User: Which surface of the target, a MarR family transcriptional regulator from Salisediminibacterium, does this nanobody cover?

Target: MSDEINHLLGYQLSLTAHLLQNEHNRRLSELDMTGAQSKAIYLLKRFGRQSQTALQERMYIKGSTMNGIIDSLDKKALIEKSDSASDRRVKEISLTESGIHMEEQIWGAIKELEEKLTSGLTDQEKEKMLEMLHTIQENVSDGHAIERK

Starting nanobody: QVQLQESGGGLVQAGGSLRLSCAASGRTSGIQEFGWFRQAPGKEREFVAAVFWSGGSTYYADSVKGRFTISRDNAKNTVFLQMNSLKPEDTAVYYCAGLRYFGLLERLGIRAYWGKGTQVTVSS

The predicted pose of the binder on its target:
């Protein structure tokens, strides 16, 4: 009688998410990147040049943590800092050419993991799974405000 | 559960103006930033402008600074993009986005809701 929790979709989703996060972090470490650094790289690619304050808001983290991430990316030559044209006291952050290349490598790692994850599934099964996952996400997503950490 | 509806696109001559609107409905209380992105044929979707709902801070891509202005009407959950001095290079499908940020790592900490897009065509 050990089938009760293993048949709960919520339990299986939690286990799957944990396994995937661990595998992705392992692949990121092969690129000498942390998850937080990869999030910053993605935001810089998506929004382009932006203030450190805007990046921190989008990272959803405290300023001291943001400083550490910026310092690390700067040491790796993945970002560059510049003064804002409208306010020289404001520092703006953008990807270097190496940073853009790193973002492409991270995306490649994501795609490779996706291929491994879905090995043995048909396209129809993947599409159906996506529909079901979206339904589940809607069922658990409430409109309440999320507190900032 | 969030719906975003763009309007105001169309055809305009270079140097002209357009005003885009984005009406947000549904569970919008968790959205922290609203923005506009655009995608020209054969190119990747790119950032145009955004406004943080709390505090009202605005941000613009370099290519549109001084020509485009983002604004909001909190009472109507509506975001506007005033586009002046339009150039043929501004031709694209413009997408409204609502963004919710979490402390999770990687892209998992970013939830984006997209509108269907509105075409803007700037003729020379």
């Amino acid at each position: 009688m050990s089938d009760e929790i293993n048949h709960l979709l919520g339990y299986q989703l939690s286990l799957t998410a944990h396994l995937l996060q661990n595998e992705h972090n392992r692949r990121l470490s092969e690129l000498d990147m942390t998850g937080a650094q990869s999030k910053a790289i993605y935001l810089l690619k998506r929004f382009g040049r932006q203030s450190q304050t805007a990046l921190q808001e989008r990272m959803y983290i405290k300023g001291s943590t943001m400083n550490g991430i910026i310092d690390s990316l700067d040491k790796k030559a993945l970002i560059e800092k510049s003064d804002s044209a409208s306010d020289r006291r404001v520092k703006e952050i953008s990807l270097t050419e190496s940073g853009i290349h790193m973002e492409e490598q991270i995306w490649g790692a994501i795609k490779e993991l996706e291929e491994k994850l879905t090995s043995g599934l048909t396209d129809q099964e993947k599409e159906k799974m996506l529909e079901m996952l979206h339904t589940i996400q809607e069922n658990v997503s409430d409109g309440h405000a999320i507190e900032r950490k | 559960q969030v719906q975003l509806q763009e309007s105001g696109g169309g055809l305009v001559q270079a140097g002209g103006s357009l005003r885009l609107s984005c009406a947000a409905s549904g569970r919008t209380s968790g959205i922290q930033e609203f923005g506009w992105f655009r995608q020209a044929p054969g190119k990747e979707r790119e950032f145009v402008a955004a406004v943080f709902w709390s505090g009202g801070s605005t941000y613009y891509a370099d290519s549109v600074k001084g020509r485009f202005t983002i604004s909001r009407d909190n009472a109507k959950n509506t975001v506007f993009l005033q586009m002046n001095s339009l150039k043929p290079e501004d031709t694209a499908v413009y997408y409204c986005a609502g963004l919710r940020y979490f402390g999770l790592l990687e892209r998992l900490g970013i939830r984006a809701y997209w509108g269907k897009g509105t075409q803007v065509t700037v003729s020379s």

Advisor: It covers a largely helical face running from His24 through Lys39, Tyr42 and Phe47 to Arg58, and reaches Glu138 and Ser141 near the C-terminus. Both chains are numbered sequentially, without an antibody scheme. All structures and outcomes here are computed, and none reflects a measured affinity. Each step makes changes to the template, the best design so far.

User: After Glu106Gly in CDR3, does the binder hold the target more or less avidly?

Advisor: Far less avidly, the prediction suggests. Glu106 rests against the target's His24 and Gly35, whereas the variant cannot be placed reliably. Glycine removes the side chain and frees the backbone, which may leave the loop too mobile.

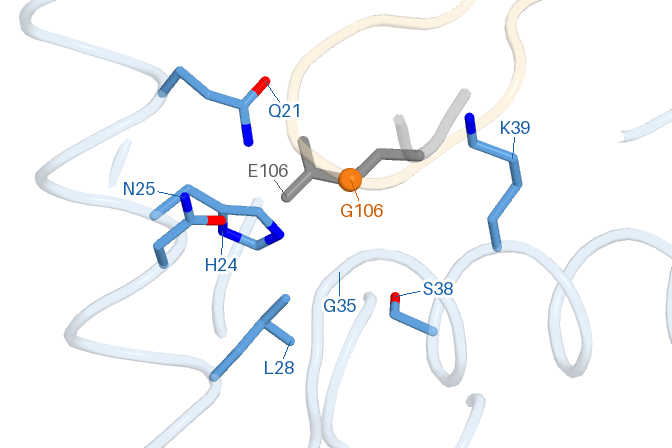
Glu106Gly near the target's His24 and Gly35, with the old side chain gray, the new one orange and target residues blue. These views use one predicted model apiece and draw its polar contacts as dashes; only those that persist from model to model count as bonds in the text.

User: Is binding preserved, improved or reduced following Leu104Arg in CDR3?

Advisor: Greatly reduced, as modelled. Leu104 hydrogen-bonds through its backbone to the target's Lys39, and with arginine no convincing complex emerges. Arginine has the same backbone groups, so the trouble may be its positive charge on this basic surface.

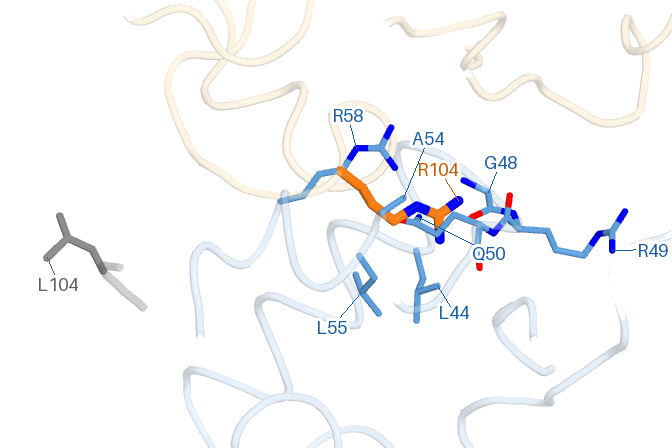
Leu104Arg overlaid on the earlier pose, with the target's Leu44, Arg49 and Arg58.

User: Does Arg111Gly in CDR3 improve affinity?

Advisor: No, predicted affinity drops sharply. Arg111 only grazes the target's Gln137 and Glu138, yet the variant has no dependable binding arrangement. Such light contact does not explain the loss, though loop flexibility might.

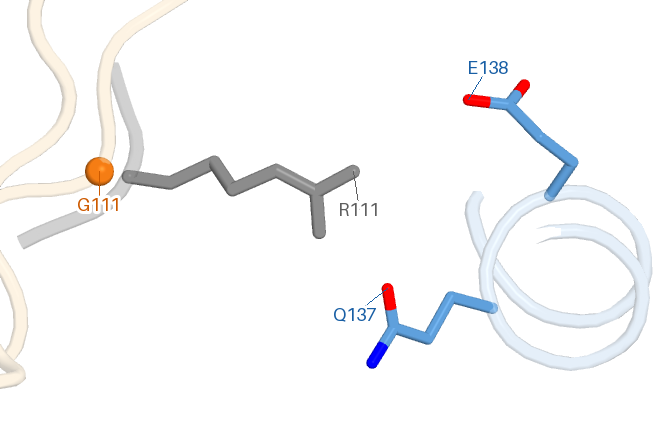
Arg111Gly overlaid on the earlier pose, with the target's Gln137 and Glu138.

User: With Phe52Tyr/Glu106Ser/Leu108Arg, is binding tighter or looser?

Advisor: Much looser, by prediction. Phe52 in CDR2 lies against the target's Glu57, while in CDR3 Glu106 meets His24 and Gly35 and Leu108 has no consistent partner. The variant's placement is uncertain, and no single change can be blamed.

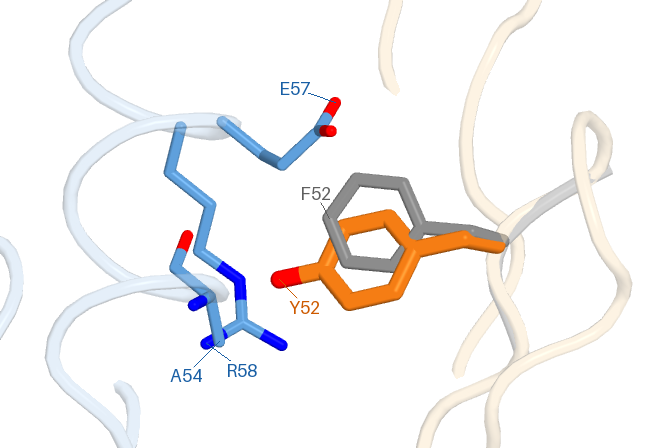
Phe52Tyr overlaid on the earlier pose, with the target's Ala54, Glu57 and Arg58.

User: Does Arg107His in CDR3 preserve, improve or reduce binding?

Advisor: It improves predicted binding, and this design becomes the template. Arg107 touches the target's Tyr42 and Trp107 and forms a salt bridge with its Glu103. Histidine instead nestles against Gln21 and hydrogen-bonds to it.

The binder's Leu105 gains a backbone-to-backbone hydrogen bond with Ala36 and contact with Ile61, and its Arg100 bonds to the Ser141 backbone, although Phe37 loses the target's Arg46 and Ile110 loses Lys39. A shorter side chain may let the loop settle better.

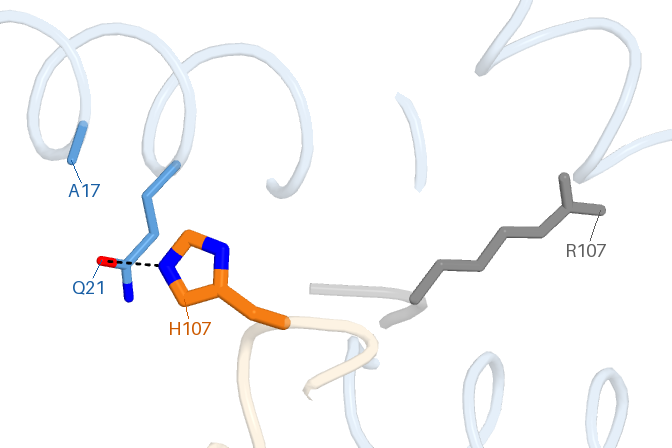
Arg107His, with the old binder overlaid on the new pose, near the target's Ala17 and Gln21.

User: Is affinity any higher with Gly103Asn in CDR3?

Advisor: No, computed affinity falls. Gly103 skims the target's Lys39, Met59, Tyr60 and Lys149, and asparagine leans on Tyr60. The binder's Arg111 gains a hydrogen bond to His134, but Leu105 loses its hold on Ala36, backbone bond included. The loop may need glycine's compactness here.

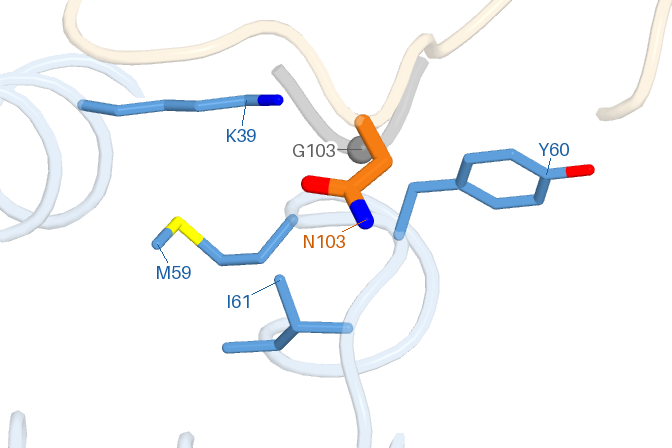
Gly103Asn beside the target's Lys39, Met59 and Tyr60.

User: After His107Leu, does the binder grip more or less firmly?

Advisor: Apparently neither: predicted binding looks unchanged, and the template keeps histidine. Leucine trades the hydrogen bond with the target's Gln21 for contact with His24, so that bond seems dispensable.

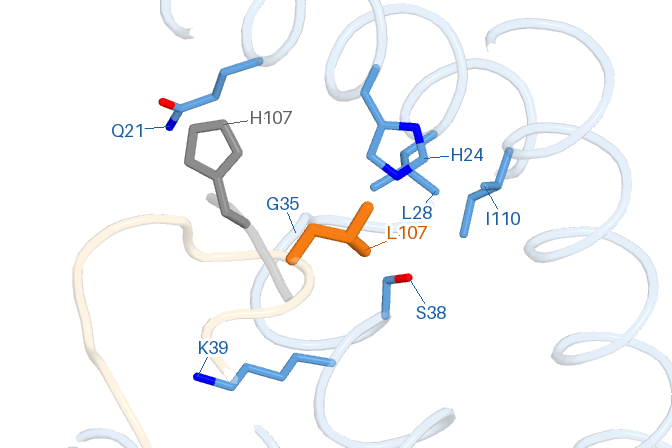
His107Leu near the target's Gln21 and His24.

User: And following Leu99Phe/Glu106Ser/His107Leu, all in CDR3, is binding maintained, improved or reduced?

Advisor: Improved, in the prediction, and all three changes enter the template. Phe99 meets the target's Phe47 as leucine does, but offers an aromatic ring. Ser106 only brushes Gln21, where glutamate makes firmer contact, and Leu107 moves from histidine's place at Gln21 to Tyr42.

The binder's Glu33 gains contact with Phe47, Phe37 regains Arg46, and a backbone bond to Lys39 passes from Leu108 to Leu104. The Arg100 bond to Ser141 and the Leu105 contact with Ile61 disappear. Since His107Leu alone is neutral, the gain probably involves the other changes or their combination.

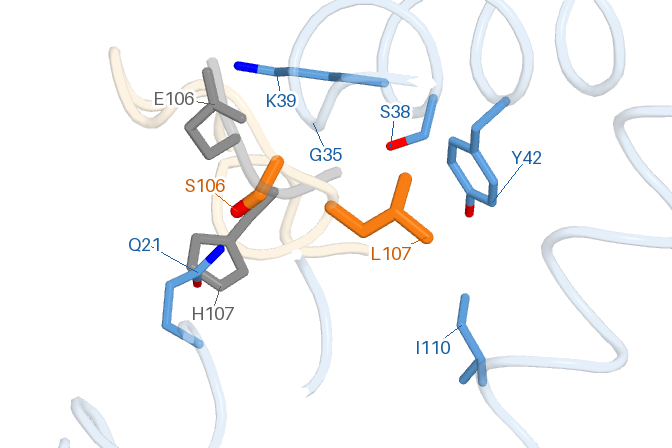
His107Leu and Glu106Ser, with the old binder overlaid on the new pose, near the target's Gln21, Lys39 and Tyr42.

User: Would Phe99Leu/Tyr101Leu/Leu105Arg in CDR3 raise affinity?

Advisor: No, modelled affinity plunges. In the template, Phe99 touches the target's Phe47, Tyr101 lies along Arg58 and Tyr60, and Leu105 holds Ala36. The variant finds no trustworthy fit. Losing aromatic rings and adding positive charge could each contribute.

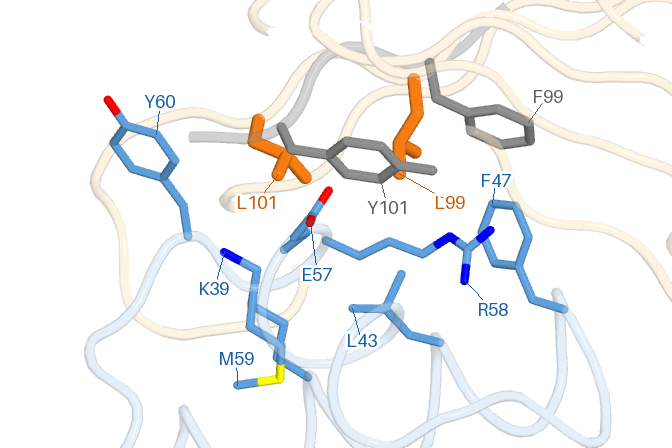
Tyr101Leu and Phe99Leu near the target's Phe47, Arg58 and Tyr60.

User: Does Tyr101Glu/Ser106Trp/Ile110Met in CDR3 make binding more or less avid?

Advisor: Less avid, the prediction indicates. Glu101 keeps the target's Tyr60 and exchanges Arg58 for Ile146 and a salt bridge with Lys39. Trp106 reaches Leu20 and Gln21. Met110 retains only Leu43, where isoleucine also touches Lys39 and Tyr42. The binder shifts, and its Phe102 loses a backbone bond to Lys39. The new contacts apparently fail to compensate, though the changes cannot be judged separately.

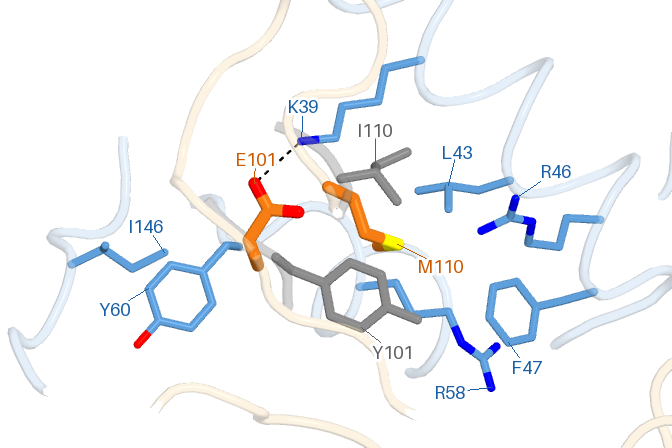
Tyr101Glu and Ile110Met near the target's Lys39, Leu43 and Tyr60.

User: Is binding kept, improved or reduced with Tyr101Leu/Gly109Phe/Arg111Tyr in CDR3?

Advisor: Heavily reduced, as computed. Tyr101 contacts the target's Arg58 and Tyr60, while Gly109 is only just in reach of Lys39, and Arg111 of His134 and Gln137. No credible complex is modelled afterward. Each replacement of Tyr101 so far accompanies a loss, but always alongside other changes.

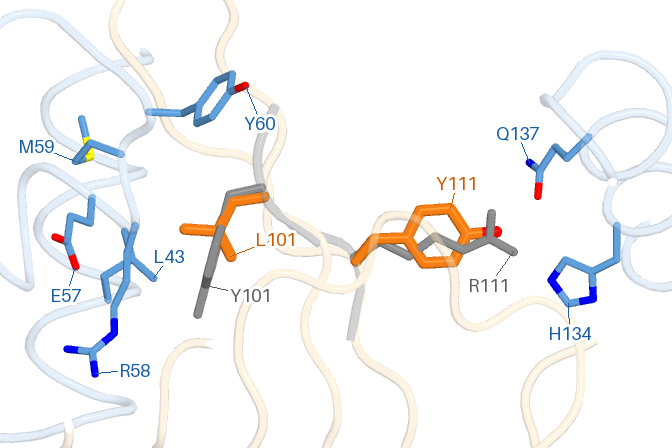
Arg111Tyr and Tyr101Leu overlaid on the earlier pose, with the target's Arg58, Tyr60, His134 and Gln137.

User: Does affinity benefit from Ser29Tyr/Phe52Trp/Leu108Lys?

Advisor: No, predicted affinity drops steeply. In CDR1, Ser29 touches the target's Ala145 and Ile146, whereas tyrosine spreads over Ser141, Asp142, Gly143 and Ala145 and bonds to the Ser141 backbone. Trp52 adds a hydrogen bond to Glu57 but gives up Arg58. Position 108 stays peripheral, and the binder's Glu33 loses Phe47. These contacts do not account for so large a loss.

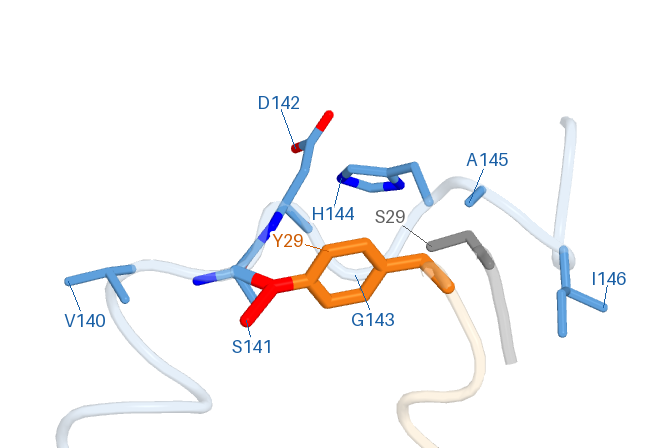
Ser29Tyr beside the target's Ser141, Asp142, Gly143 and Ala145.

User: After Ser29Gly, is the hold stronger or weaker?

Advisor: Seemingly neither, with predicted binding about level, so serine stays. Glycine abandons the target's Ala145 and Ile146, suggesting that these contacts contribute little.

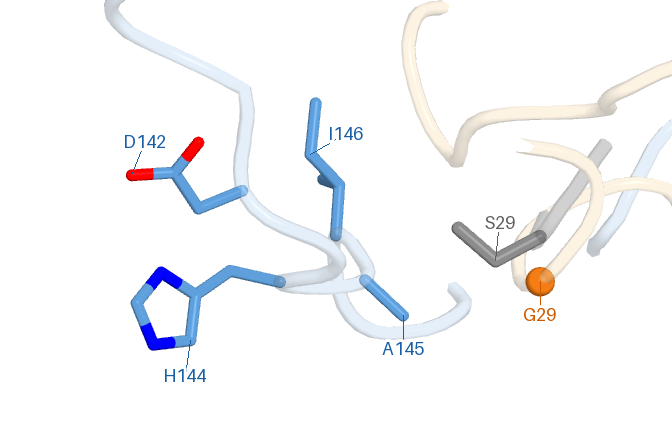
Ser29Gly near the target's Ala145 and Ile146.

User: Is binding preserved, improved or reduced by Ser106Glu?

Advisor: Reduced, according to the prediction. Serine lightly touches the target's Gln21, Gly35 and Lys39, while glutamate presses against Gln21 and Asn25. The binder's Phe102 and Arg111 gain contacts with Ile146 and His134, but Glu33 loses Phe47 and Phe52 loses Arg58. This reversal isolates serine's advantage in the present template, perhaps because a small side chain lets the rest seat properly.

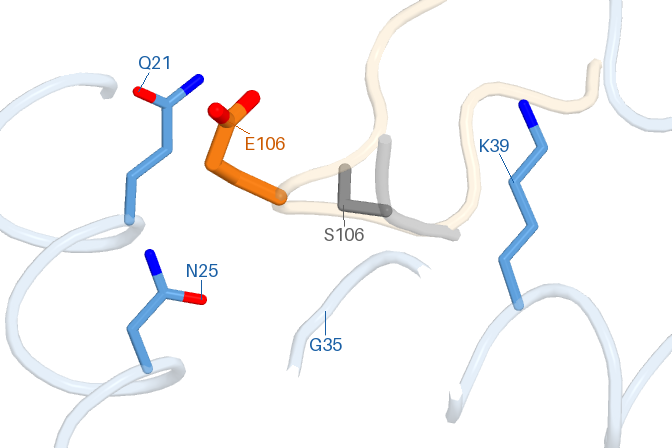
Ser106Glu beside the target's Gln21 and Asn25.

User: Can Gly30Ile/Gly103Glu/Leu105Gly improve affinity?

Advisor: No, the expected affinity declines. Position 30 in CDR1 goes from grazing the target's Arg148 to resting on Gly143, and position 103 remains at the edge of Tyr60. Gly105 forfeits leucine's contact and backbone bond with Ala36. The binder's Ser106 gains a hydrogen bond to Asn25, but Glu33 loses Phe47. Losing Ala36 echoes Gly103Asn, although any of these changes could be responsible.

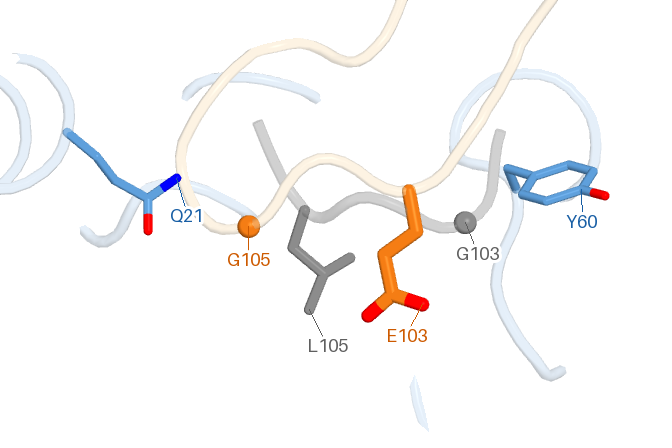
Leu105Gly and Gly103Glu, with the old binder overlaid on the new pose, near the target's Gln21 and Tyr60.

User: With Ile110Tyr, does the binder attach more or less avidly?

Advisor: Less avidly, the modelling suggests. Isoleucine fits among the target's Lys39, Tyr42 and Leu43. Tyrosine keeps only Tyr42, albeit with a hydrogen bond, and again the binder's Glu33 loses Phe47 and Phe52 loses Arg58. The ring is probably too bulky for this niche.

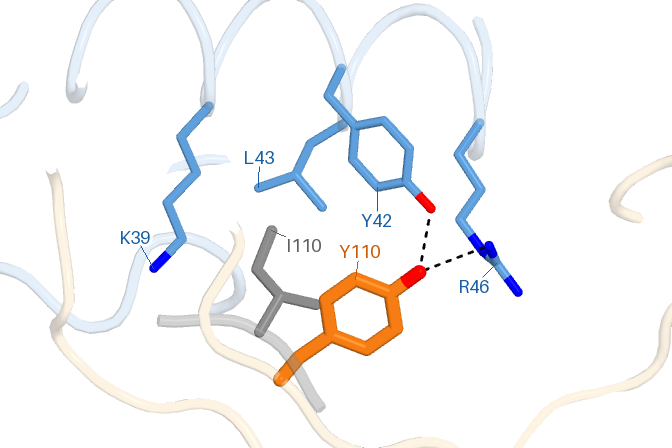
Ile110Tyr among the target's Lys39, Tyr42, Leu43 and Arg46.

User: Which design comes out best overall?

Advisor: The template carrying Leu99Phe/Glu106Ser/Arg107Leu relative to the start. It is predicted to bind far better, with a confidently modelled interface.

Final nanobody: QVQLQESGGGLVQAGGSLRLSCAASGRTSGIQEFGWFRQAPGKEREFVAAVFWSGGSTYYADSVKGRFTISRDNAKNTVFLQMNSLKPEDTAVYYCAGFRYFGLLSLLGIRAYWGKGTQVTVSS

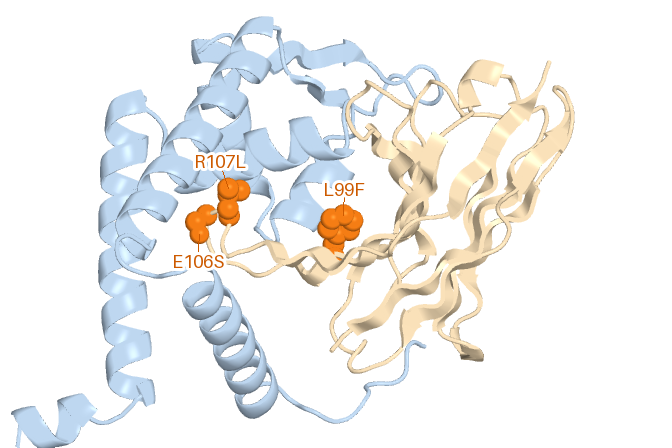
The final complex, with the target pale blue, the binder pale orange and side chains that differ from the start as orange spheres.

User: What does this target want from a binder?

Advisor: The predictions favor hydrophobic and aromatic side chains over its central helices: the binder's Phe37, Phe47 and Phe99 around the target's Phe47, Ile110 among Lys39, Tyr42 and Leu43, and Phe52 and Tyr101 by Arg58. They also favor a CDR3 shaped for backbone bonds, from Phe102 and Leu104 to Lys39 and from Leu105 to Ala36. The binder's Glu33, Glu44 and Asp62 pair with Arg58, Lys45 and Arg49, though these go untested.

Position 103 appears to prefer glycine, 106 serine in the final setting, and 107 histidine or leucine, while 29 tolerates glycine. The predictions discourage arginine at 104, glycine at 106 or 111, and tyrosine at 110. A new local contact seems a poor bargain when it loosens the hold on the target's Ala36, Phe47 or Arg58.